# Antibody Fv substitutions against a DUF5678 domain-containing protein

The target was a DUF5678 domain-containing protein from uncultured Desulfobacterium sp.

Target sequence: MAEQATEVQKARERLLENRKWVDANIEDIQKQYKDKWLLVHDKKIIESGAMPAEVKAKIEKKFVDETLLIYVPNIIAKPM

Starting Fv, with heavy (HC) and light (LC) chains each numbered sequentially: VH: QVQLVQSGAEVKKPGASVKLSCKASGFTFNIYAMSWVRQAPGQGLEWMGEIFPKFGVPNYAQKFQGRVTITADTSTSTAYMELSSLRSEDTAVYYCARLMLGGKVIYIPRGFGPFDSWGQGTLVTVSS VL: DIQMTQSPSSLSASVGDKVTITCHASQGIDKDLAWYQQKPGKAPKPLIYAASKLQSGVPSRFSGGGSGADYTLTISSLQPEDFATYYCQQYLFAPNTFGQGTKVEIK

All structures and outcomes were predicted computationally, and none was measured experimentally.

## 1. HC G102R

HC Gly102, in CDR-H3, had no consistent target contact. With arginine there, predicted binding was stronger, and the variant became the current lead. HC Arg102 lay near the like-charged target Arg19, which did not explain the gain, although a new hydrogen bond from HC Lys54 to target Tyr71 may have contributed.

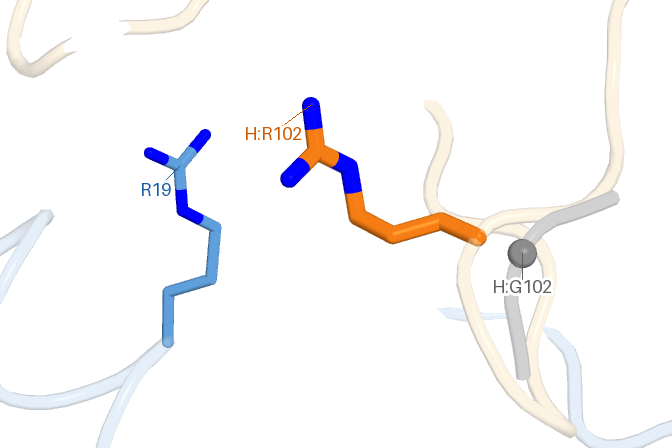
HC G102R near target Arg19, with the old binder overlaid on the new pose (old side chain gray, new orange, target blue). In every panel, a dashed line is a polar contact in that particular model; the text follows the consensus of the predictions, so the two can differ.

## 2. HC V105A

HC Val105 in CDR-H3 rested against target Ile26 and Val72. Alanine ranked about the same and was not kept. It touched target Gln30 instead, suggesting that valine's hydrophobic contacts were dispensable.

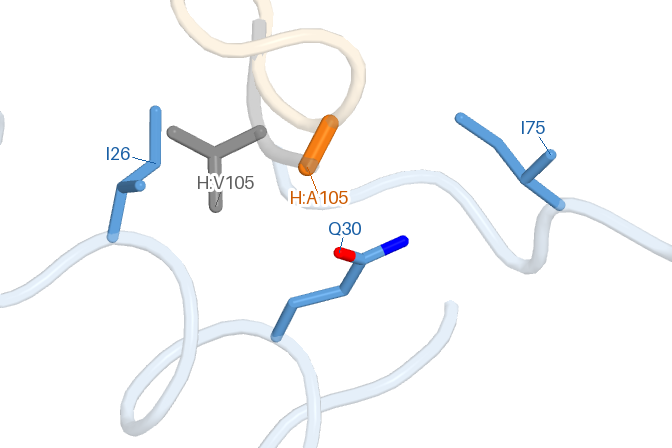
HC V105A with target Ile26, Gln30 and Ile75, the old binder overlaid on the new pose.

## 3. HC Y107M / LC D32S

HC Tyr107 lay against target Leu68 and Ile70, while LC Asp32 in CDR-L1 formed a salt bridge with target Arg19. The pair of substitutions was computed to be unfavorable. Methionine kept both contacts and added target Arg19 and Val22, and serine reduced the salt bridge to a hydrogen bond. Losing either the ring or the charge pair could have been responsible.

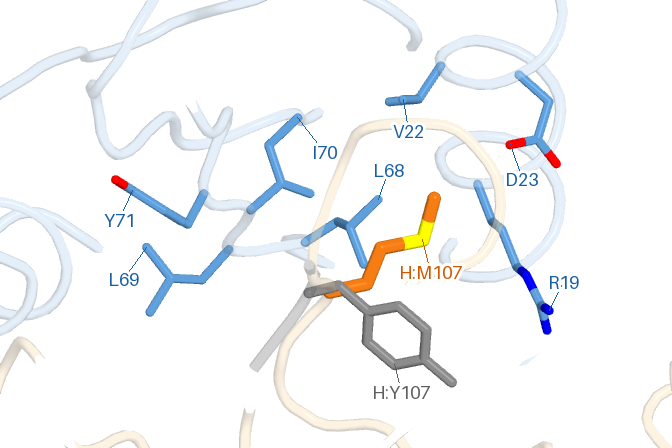
HC Y107M among target Arg19, Val22, Leu68 and Ile70.

## 4. HC N30W / HC P109L / LC F93R

HC Asn30 had no stable partner, HC Pro109 grazed target Leu69, and LC Phe93 in CDR-L3 contacted target Arg12 and Leu15. The variant ranked lower. It could not be placed reliably on the target, so contacts offered no explanation.

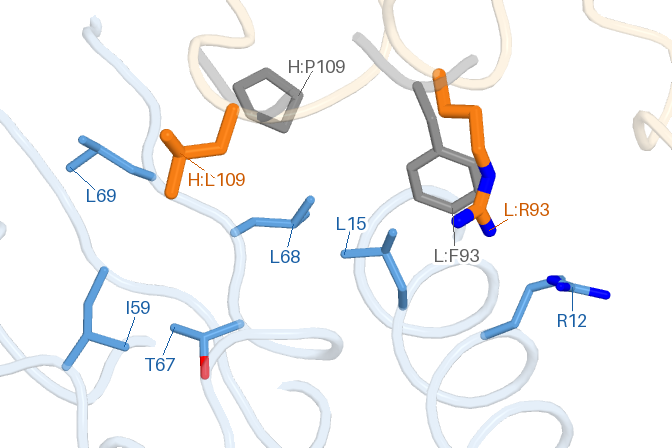
LC F93R and HC P109L with target Arg12, Leu15 and Leu69.

## 5. LC F93Y

This trial added a hydroxyl to LC Phe93, which sat against target Arg12 and Leu15. Predicted binding was essentially unchanged, and phenylalanine stayed. Tyrosine retained only the contact with target Arg12, so an aromatic ring there may have sufficed.

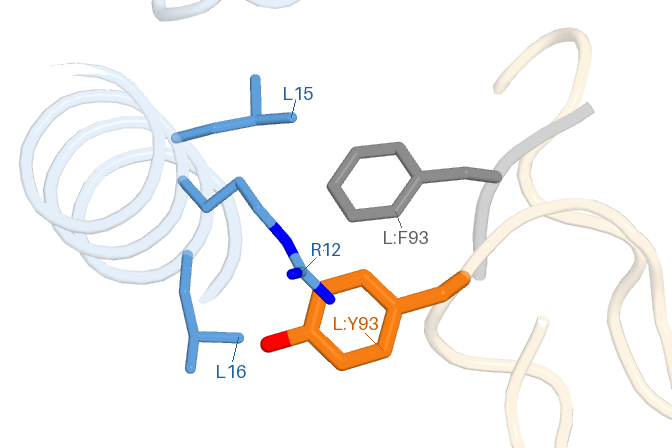
LC F93Y beside target Arg12, Leu15 and Leu16.

## 6. HC F55Y / HC I108L / LC D30E

HC Phe55 in CDR-H2 nestled among target Trp37, Met51, Pro52 and Tyr71. HC Ile108 touched target Trp37 and paired with the backbone of Leu69, while LC Asp30 met target Leu16 and formed a salt bridge with Arg19.

Together, the substitutions were predicted to weaken binding. Tyrosine hydrogen-bonded to target Trp37 and the Ala50 backbone but lost Tyr71. Leucine preserved isoleucine's contacts, and glutamate moved the salt bridge to target Lys20. The new polar bonds may not have compensated for the lost aromatic contact or the displaced bridge.

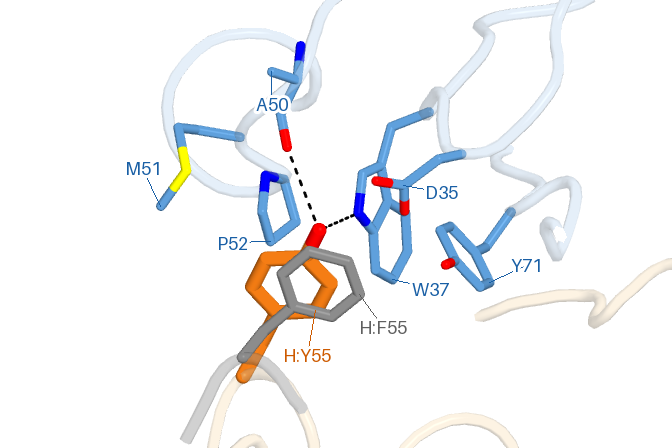
HC F55Y with target Trp37, Ala50, Met51, Pro52 and Tyr71.

## 7. HC V57L / LC L92A

HC Val57 in CDR-H2 only brushed target Pro52, and LC Leu92 in CDR-L3 scarcely reached target Leu16 and Arg19. The variant was a far better predicted binder and became the current lead. HC Leu57 lay against target Trp37 and Pro52, and the LC Ala92 backbone hydrogen-bonded to target Arg19. LC Phe93 also gained target Leu16. Longer reach at one site and less bulk at the other plausibly improved the fit, though neither was tested alone.

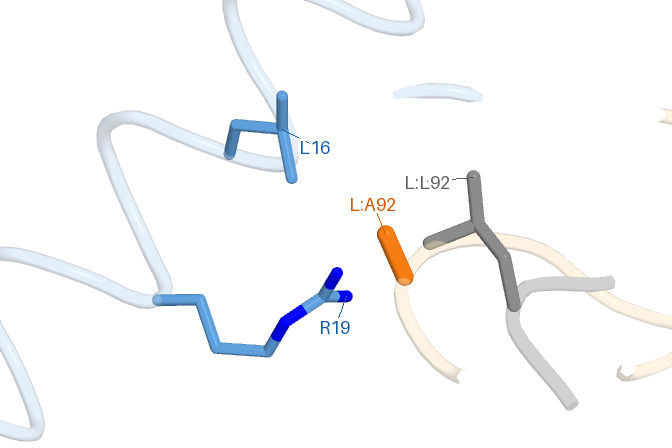
LC L92A beside target Leu16 and Arg19.

## 8. HC M34I / LC A92L / LC F93Y

HC Met34 lacked a steady target contact, the LC Ala92 backbone bonded to target Arg19, and LC Phe93 touched target Arg12, Leu15 and Leu16. Predicted binding was weaker. Leucine kept the backbone bond and reached target Leu16, but tyrosine held only Arg12, to which LC Gln27 lost its hydrogen bond. Because tyrosine alone had been neutral earlier, crowding by the restored leucine was a plausible but unproven cause.

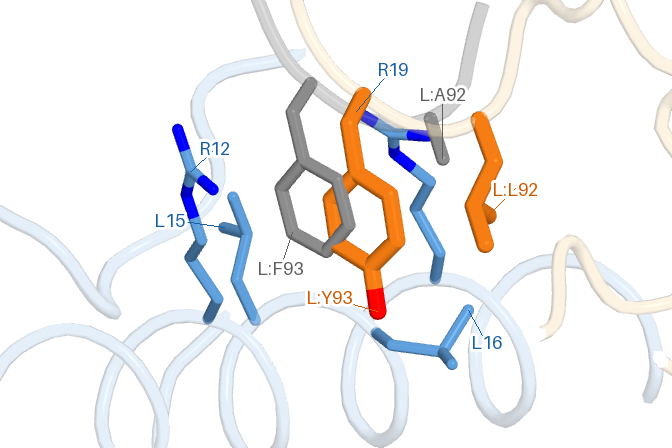
LC A92L and F93Y with target Arg12, Leu15, Leu16 and Arg19.

## 9. HC Y107N

In the current lead, HC Tyr107 had shifted onto target Trp37 and Tyr71, pairing with the latter's backbone. The asparagine variant ranked far lower. It merely grazed target Ile70, and neighboring HC Ile108 lost contacts too. The large ring probably helped seat CDR-H3 along the target strand.

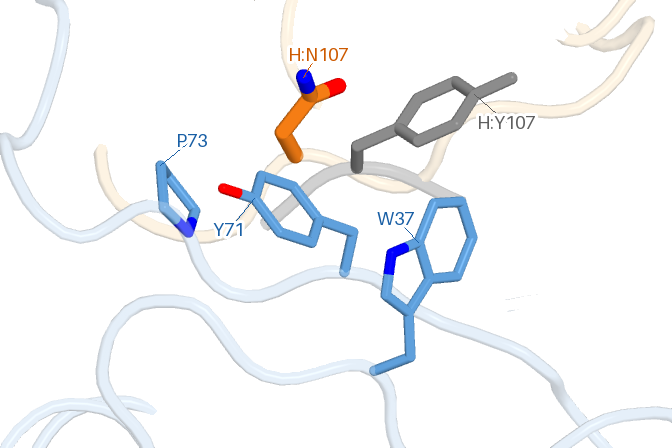
HC Y107N with target Trp37, Tyr71 and Pro73.

## 10. HC P109A

HC Pro109 in CDR-H3 contacted target Trp37 and Leu69. Alanine was computed to be favorable and was carried forward. It still touched target Leu69 and added a backbone-to-backbone hydrogen bond with it, while HC Phe112 gained target Leu15. Proline lacks an amide hydrogen, so its replacement likely allowed better strand pairing.

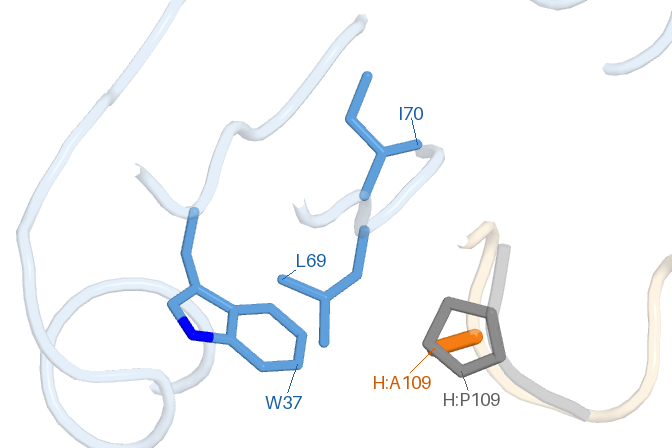
HC P109A with target Trp37, Leu69 and Ile70.

## 11. HC K54F / HC F112L / LC D32W

HC Lys54 formed a salt bridge with target Asp35 and a hydrogen bond with Tyr71. HC Phe112 touched target Leu15, and LC Asp32 paired with target Arg19. The variant was a far poorer predicted binder. No dependable model of the complex emerged, so blaming the removal of the salt-bridging charges remained conjecture.

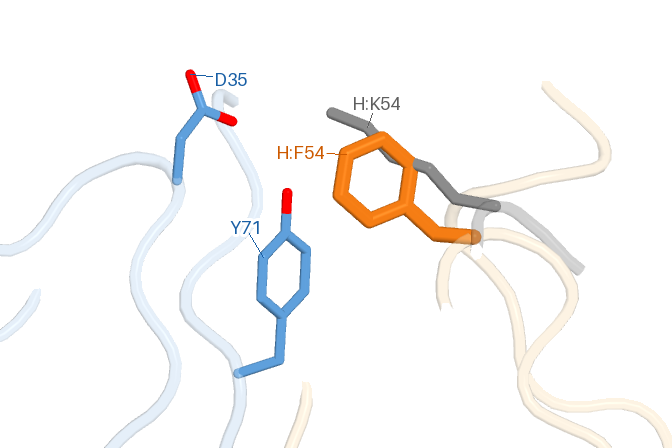
HC K54F near target Asp35 and Tyr71, the variant overlaid on the earlier design's pose.

## 12. HC L99I / HC I106V

Within CDR-H3, HC Leu99 made no regular target contact, whereas HC Ile106 leaned on target Ile26 and Val72. Predicted binding was much weaker. Valine instead contacted target Tyr71 and paired with its backbone, and HC Phe112 lost target Leu15. Either substitution, though conservative, may have shifted the loop.

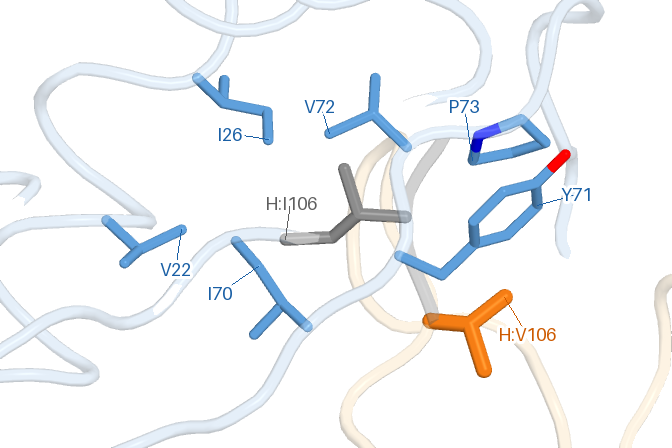
HC I106V with target Ile26, Tyr71 and Val72.

## 13. HC F55M / HC Y107S / LC D32R

HC Phe55 covered target Trp37, Met51, Pro52 and Tyr71; HC Tyr107 shared Trp37 and Tyr71; and LC Asp32 paired with target Arg19. This combination ranked far lower. Methionine kept only target Trp37 and Pro52, and serine only the backbone bond to Tyr71. Arginine formed a salt bridge with target Asp23 but lay against the like-charged Arg19. Lost aromatic packing and charge repulsion could both have contributed.

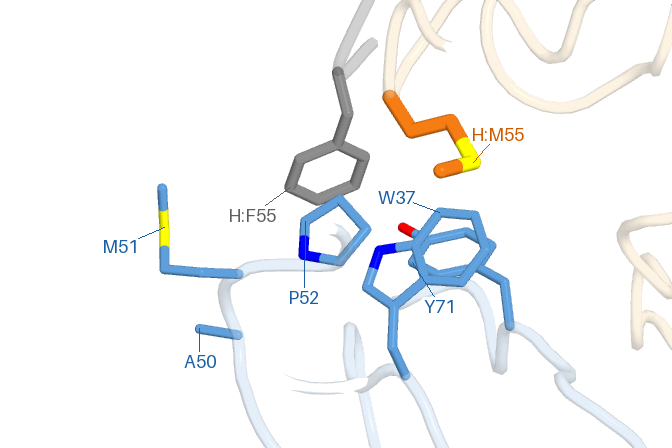
HC F55M with target Trp37, Met51, Pro52 and Tyr71.

## 14. HC L57E / HC L99T / HC V105K

HC Leu57 touched target Trp37, HC Leu99 had no steady partner, and HC Val105 met target Ile26 and Gln30. The set was predicted to strengthen binding and entered the current lead. Glutamate contacted target Pro52 and formed a salt bridge with Lys56. Lysine kept valine's contacts and added a salt bridge to target Glu27, while threonine made no stable contact. Matching charges on the target's helices probably helped, but individual effects were not separated.

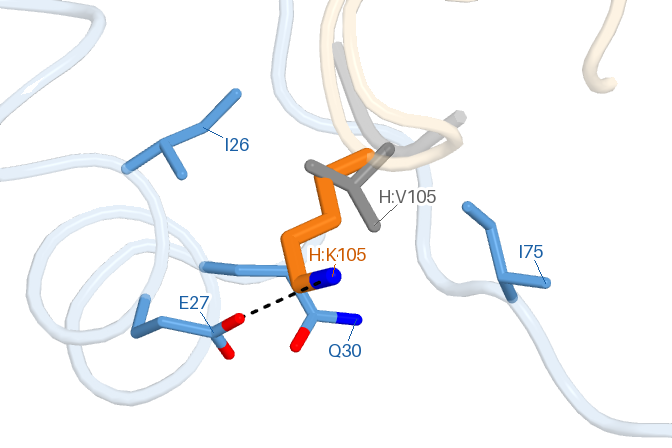
HC V105K with target Ile26, Glu27 and Gln30.

## 15. HC R102K

HC Arg102 now lay against target Arg19 and formed a salt bridge with Asp23. Lysine was computed to be strongly unfavorable. It preserved that bridge and stayed near target Arg19 but no longer packed against it, and LC Asp30 lost its bridge to Arg19. Arginine's flat guanidinium group, which can stack on another, may have supplied what charge alone could not.

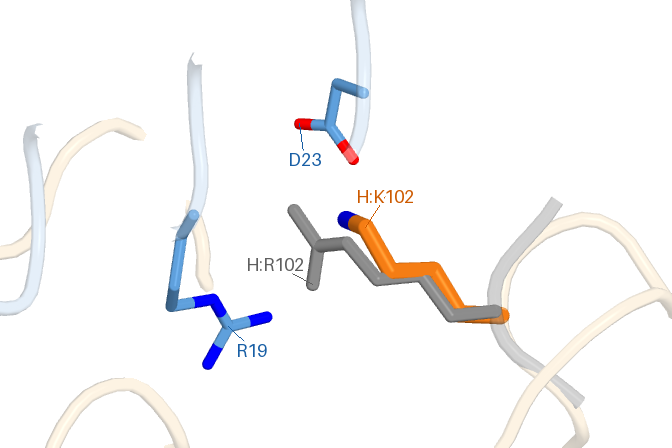
HC R102K with target Arg19 and Asp23.

## 16. LC F93S

LC Phe93 spanned target Arg12, Leu15 and Leu16 along a helix. Serine made a much poorer predicted binder. It only skimmed target Arg12 and Arg19, and LC Ile2 lost its contact with Arg12. Given the earlier tolerance of tyrosine, this site appeared to need a large ring.

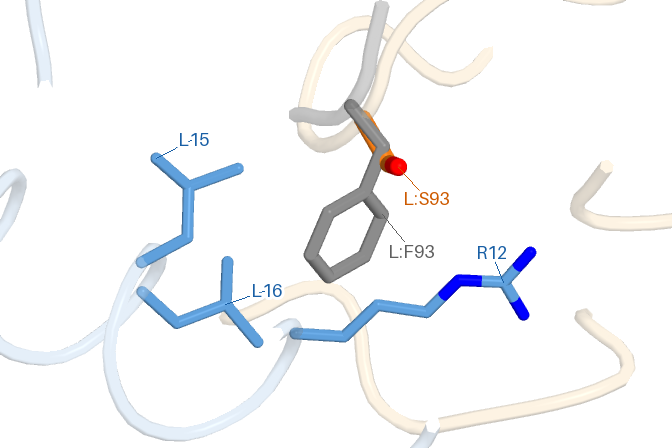
LC F93S with target Arg12, Leu15 and Leu16.

## 17. HC I31K

HC Ile31 in CDR-H1 lightly touched target Pro73, Asn74 and Ile75. Lysine left the ranking about level and was not adopted. It contacted target Asn74 and hydrogen-bonded to its backbone, a bond perhaps worth little in competition with water.

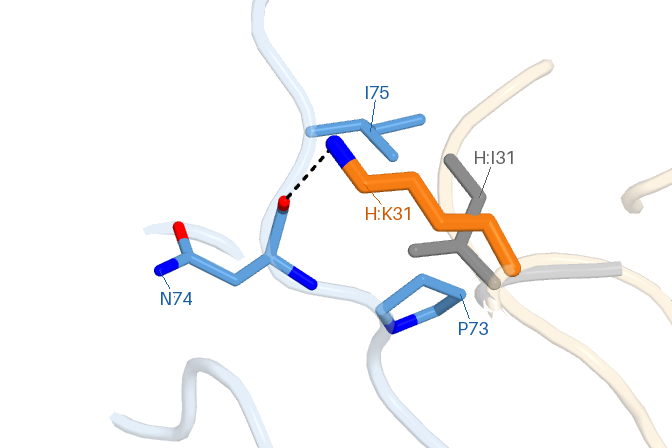
HC I31K beside target Pro73, Asn74 and Ile75.

## Final design and target preferences

The best design came from trial 14 and ranked far higher than the start, with a confidently predicted interface. It carried HC V57E/L99T/G102R/V105K/P109A and LC L92A.

Final sequence: VH: QVQLVQSGAEVKKPGASVKLSCKASGFTFNIYAMSWVRQAPGQGLEWMGEIFPKFGEPNYAQKFQGRVTITADTSTSTAYMELSSLRSEDTAVYYCARTMLRGKKIYIARGFGPFDSWGQGTLVTVSS VL: DIQMTQSPSSLSASVGDKVTITCHASQGIDKDLAWYQQKPGKAPKPLIYAASKLQSGVPSRFSGGGSGADYTLTISSLQPEDFATYYCQQYAFAPNTFGQGTKVEIK

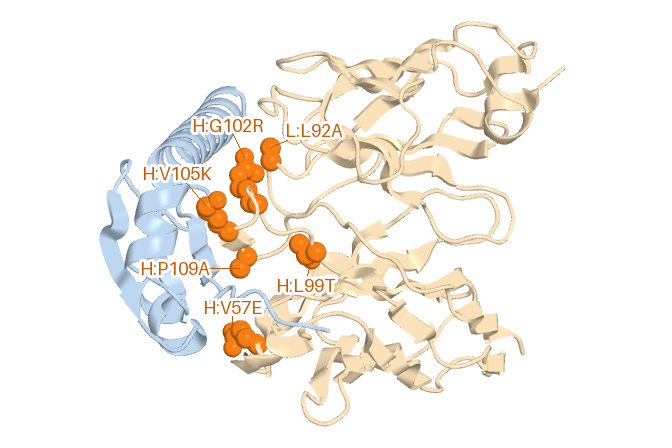
The final complex, with the target pale blue, the binder pale orange and substituted side chains as orange spheres.

The predictions favored a CDR-H3 paired with the backbone of target Leu69 and Tyr71, with alanine rather than proline at HC 109, tyrosine at HC 107 and probably isoleucine at HC 106. They also favored aromatic rings on hydrophobic patches: LC Phe93 by target Leu15 and Leu16 and, judging from combined substitutions, HC Phe55 by target Trp37 and Tyr71.

Around this core, the preferred design matched charges: HC Lys54 with target Asp35, HC Glu57 with target Lys56, HC Arg102 with target Asp23, HC Lys105 with target Glu27, and LC Asp30 and Asp32 with target Arg19.

The clearest predicted liabilities were small polar residues at HC 107 or LC 93 and lysine at HC 102. Removing the acid at LC 32 or restoring leucine at LC 92 also appeared unfavorable, although both were tested only alongside other substitutions.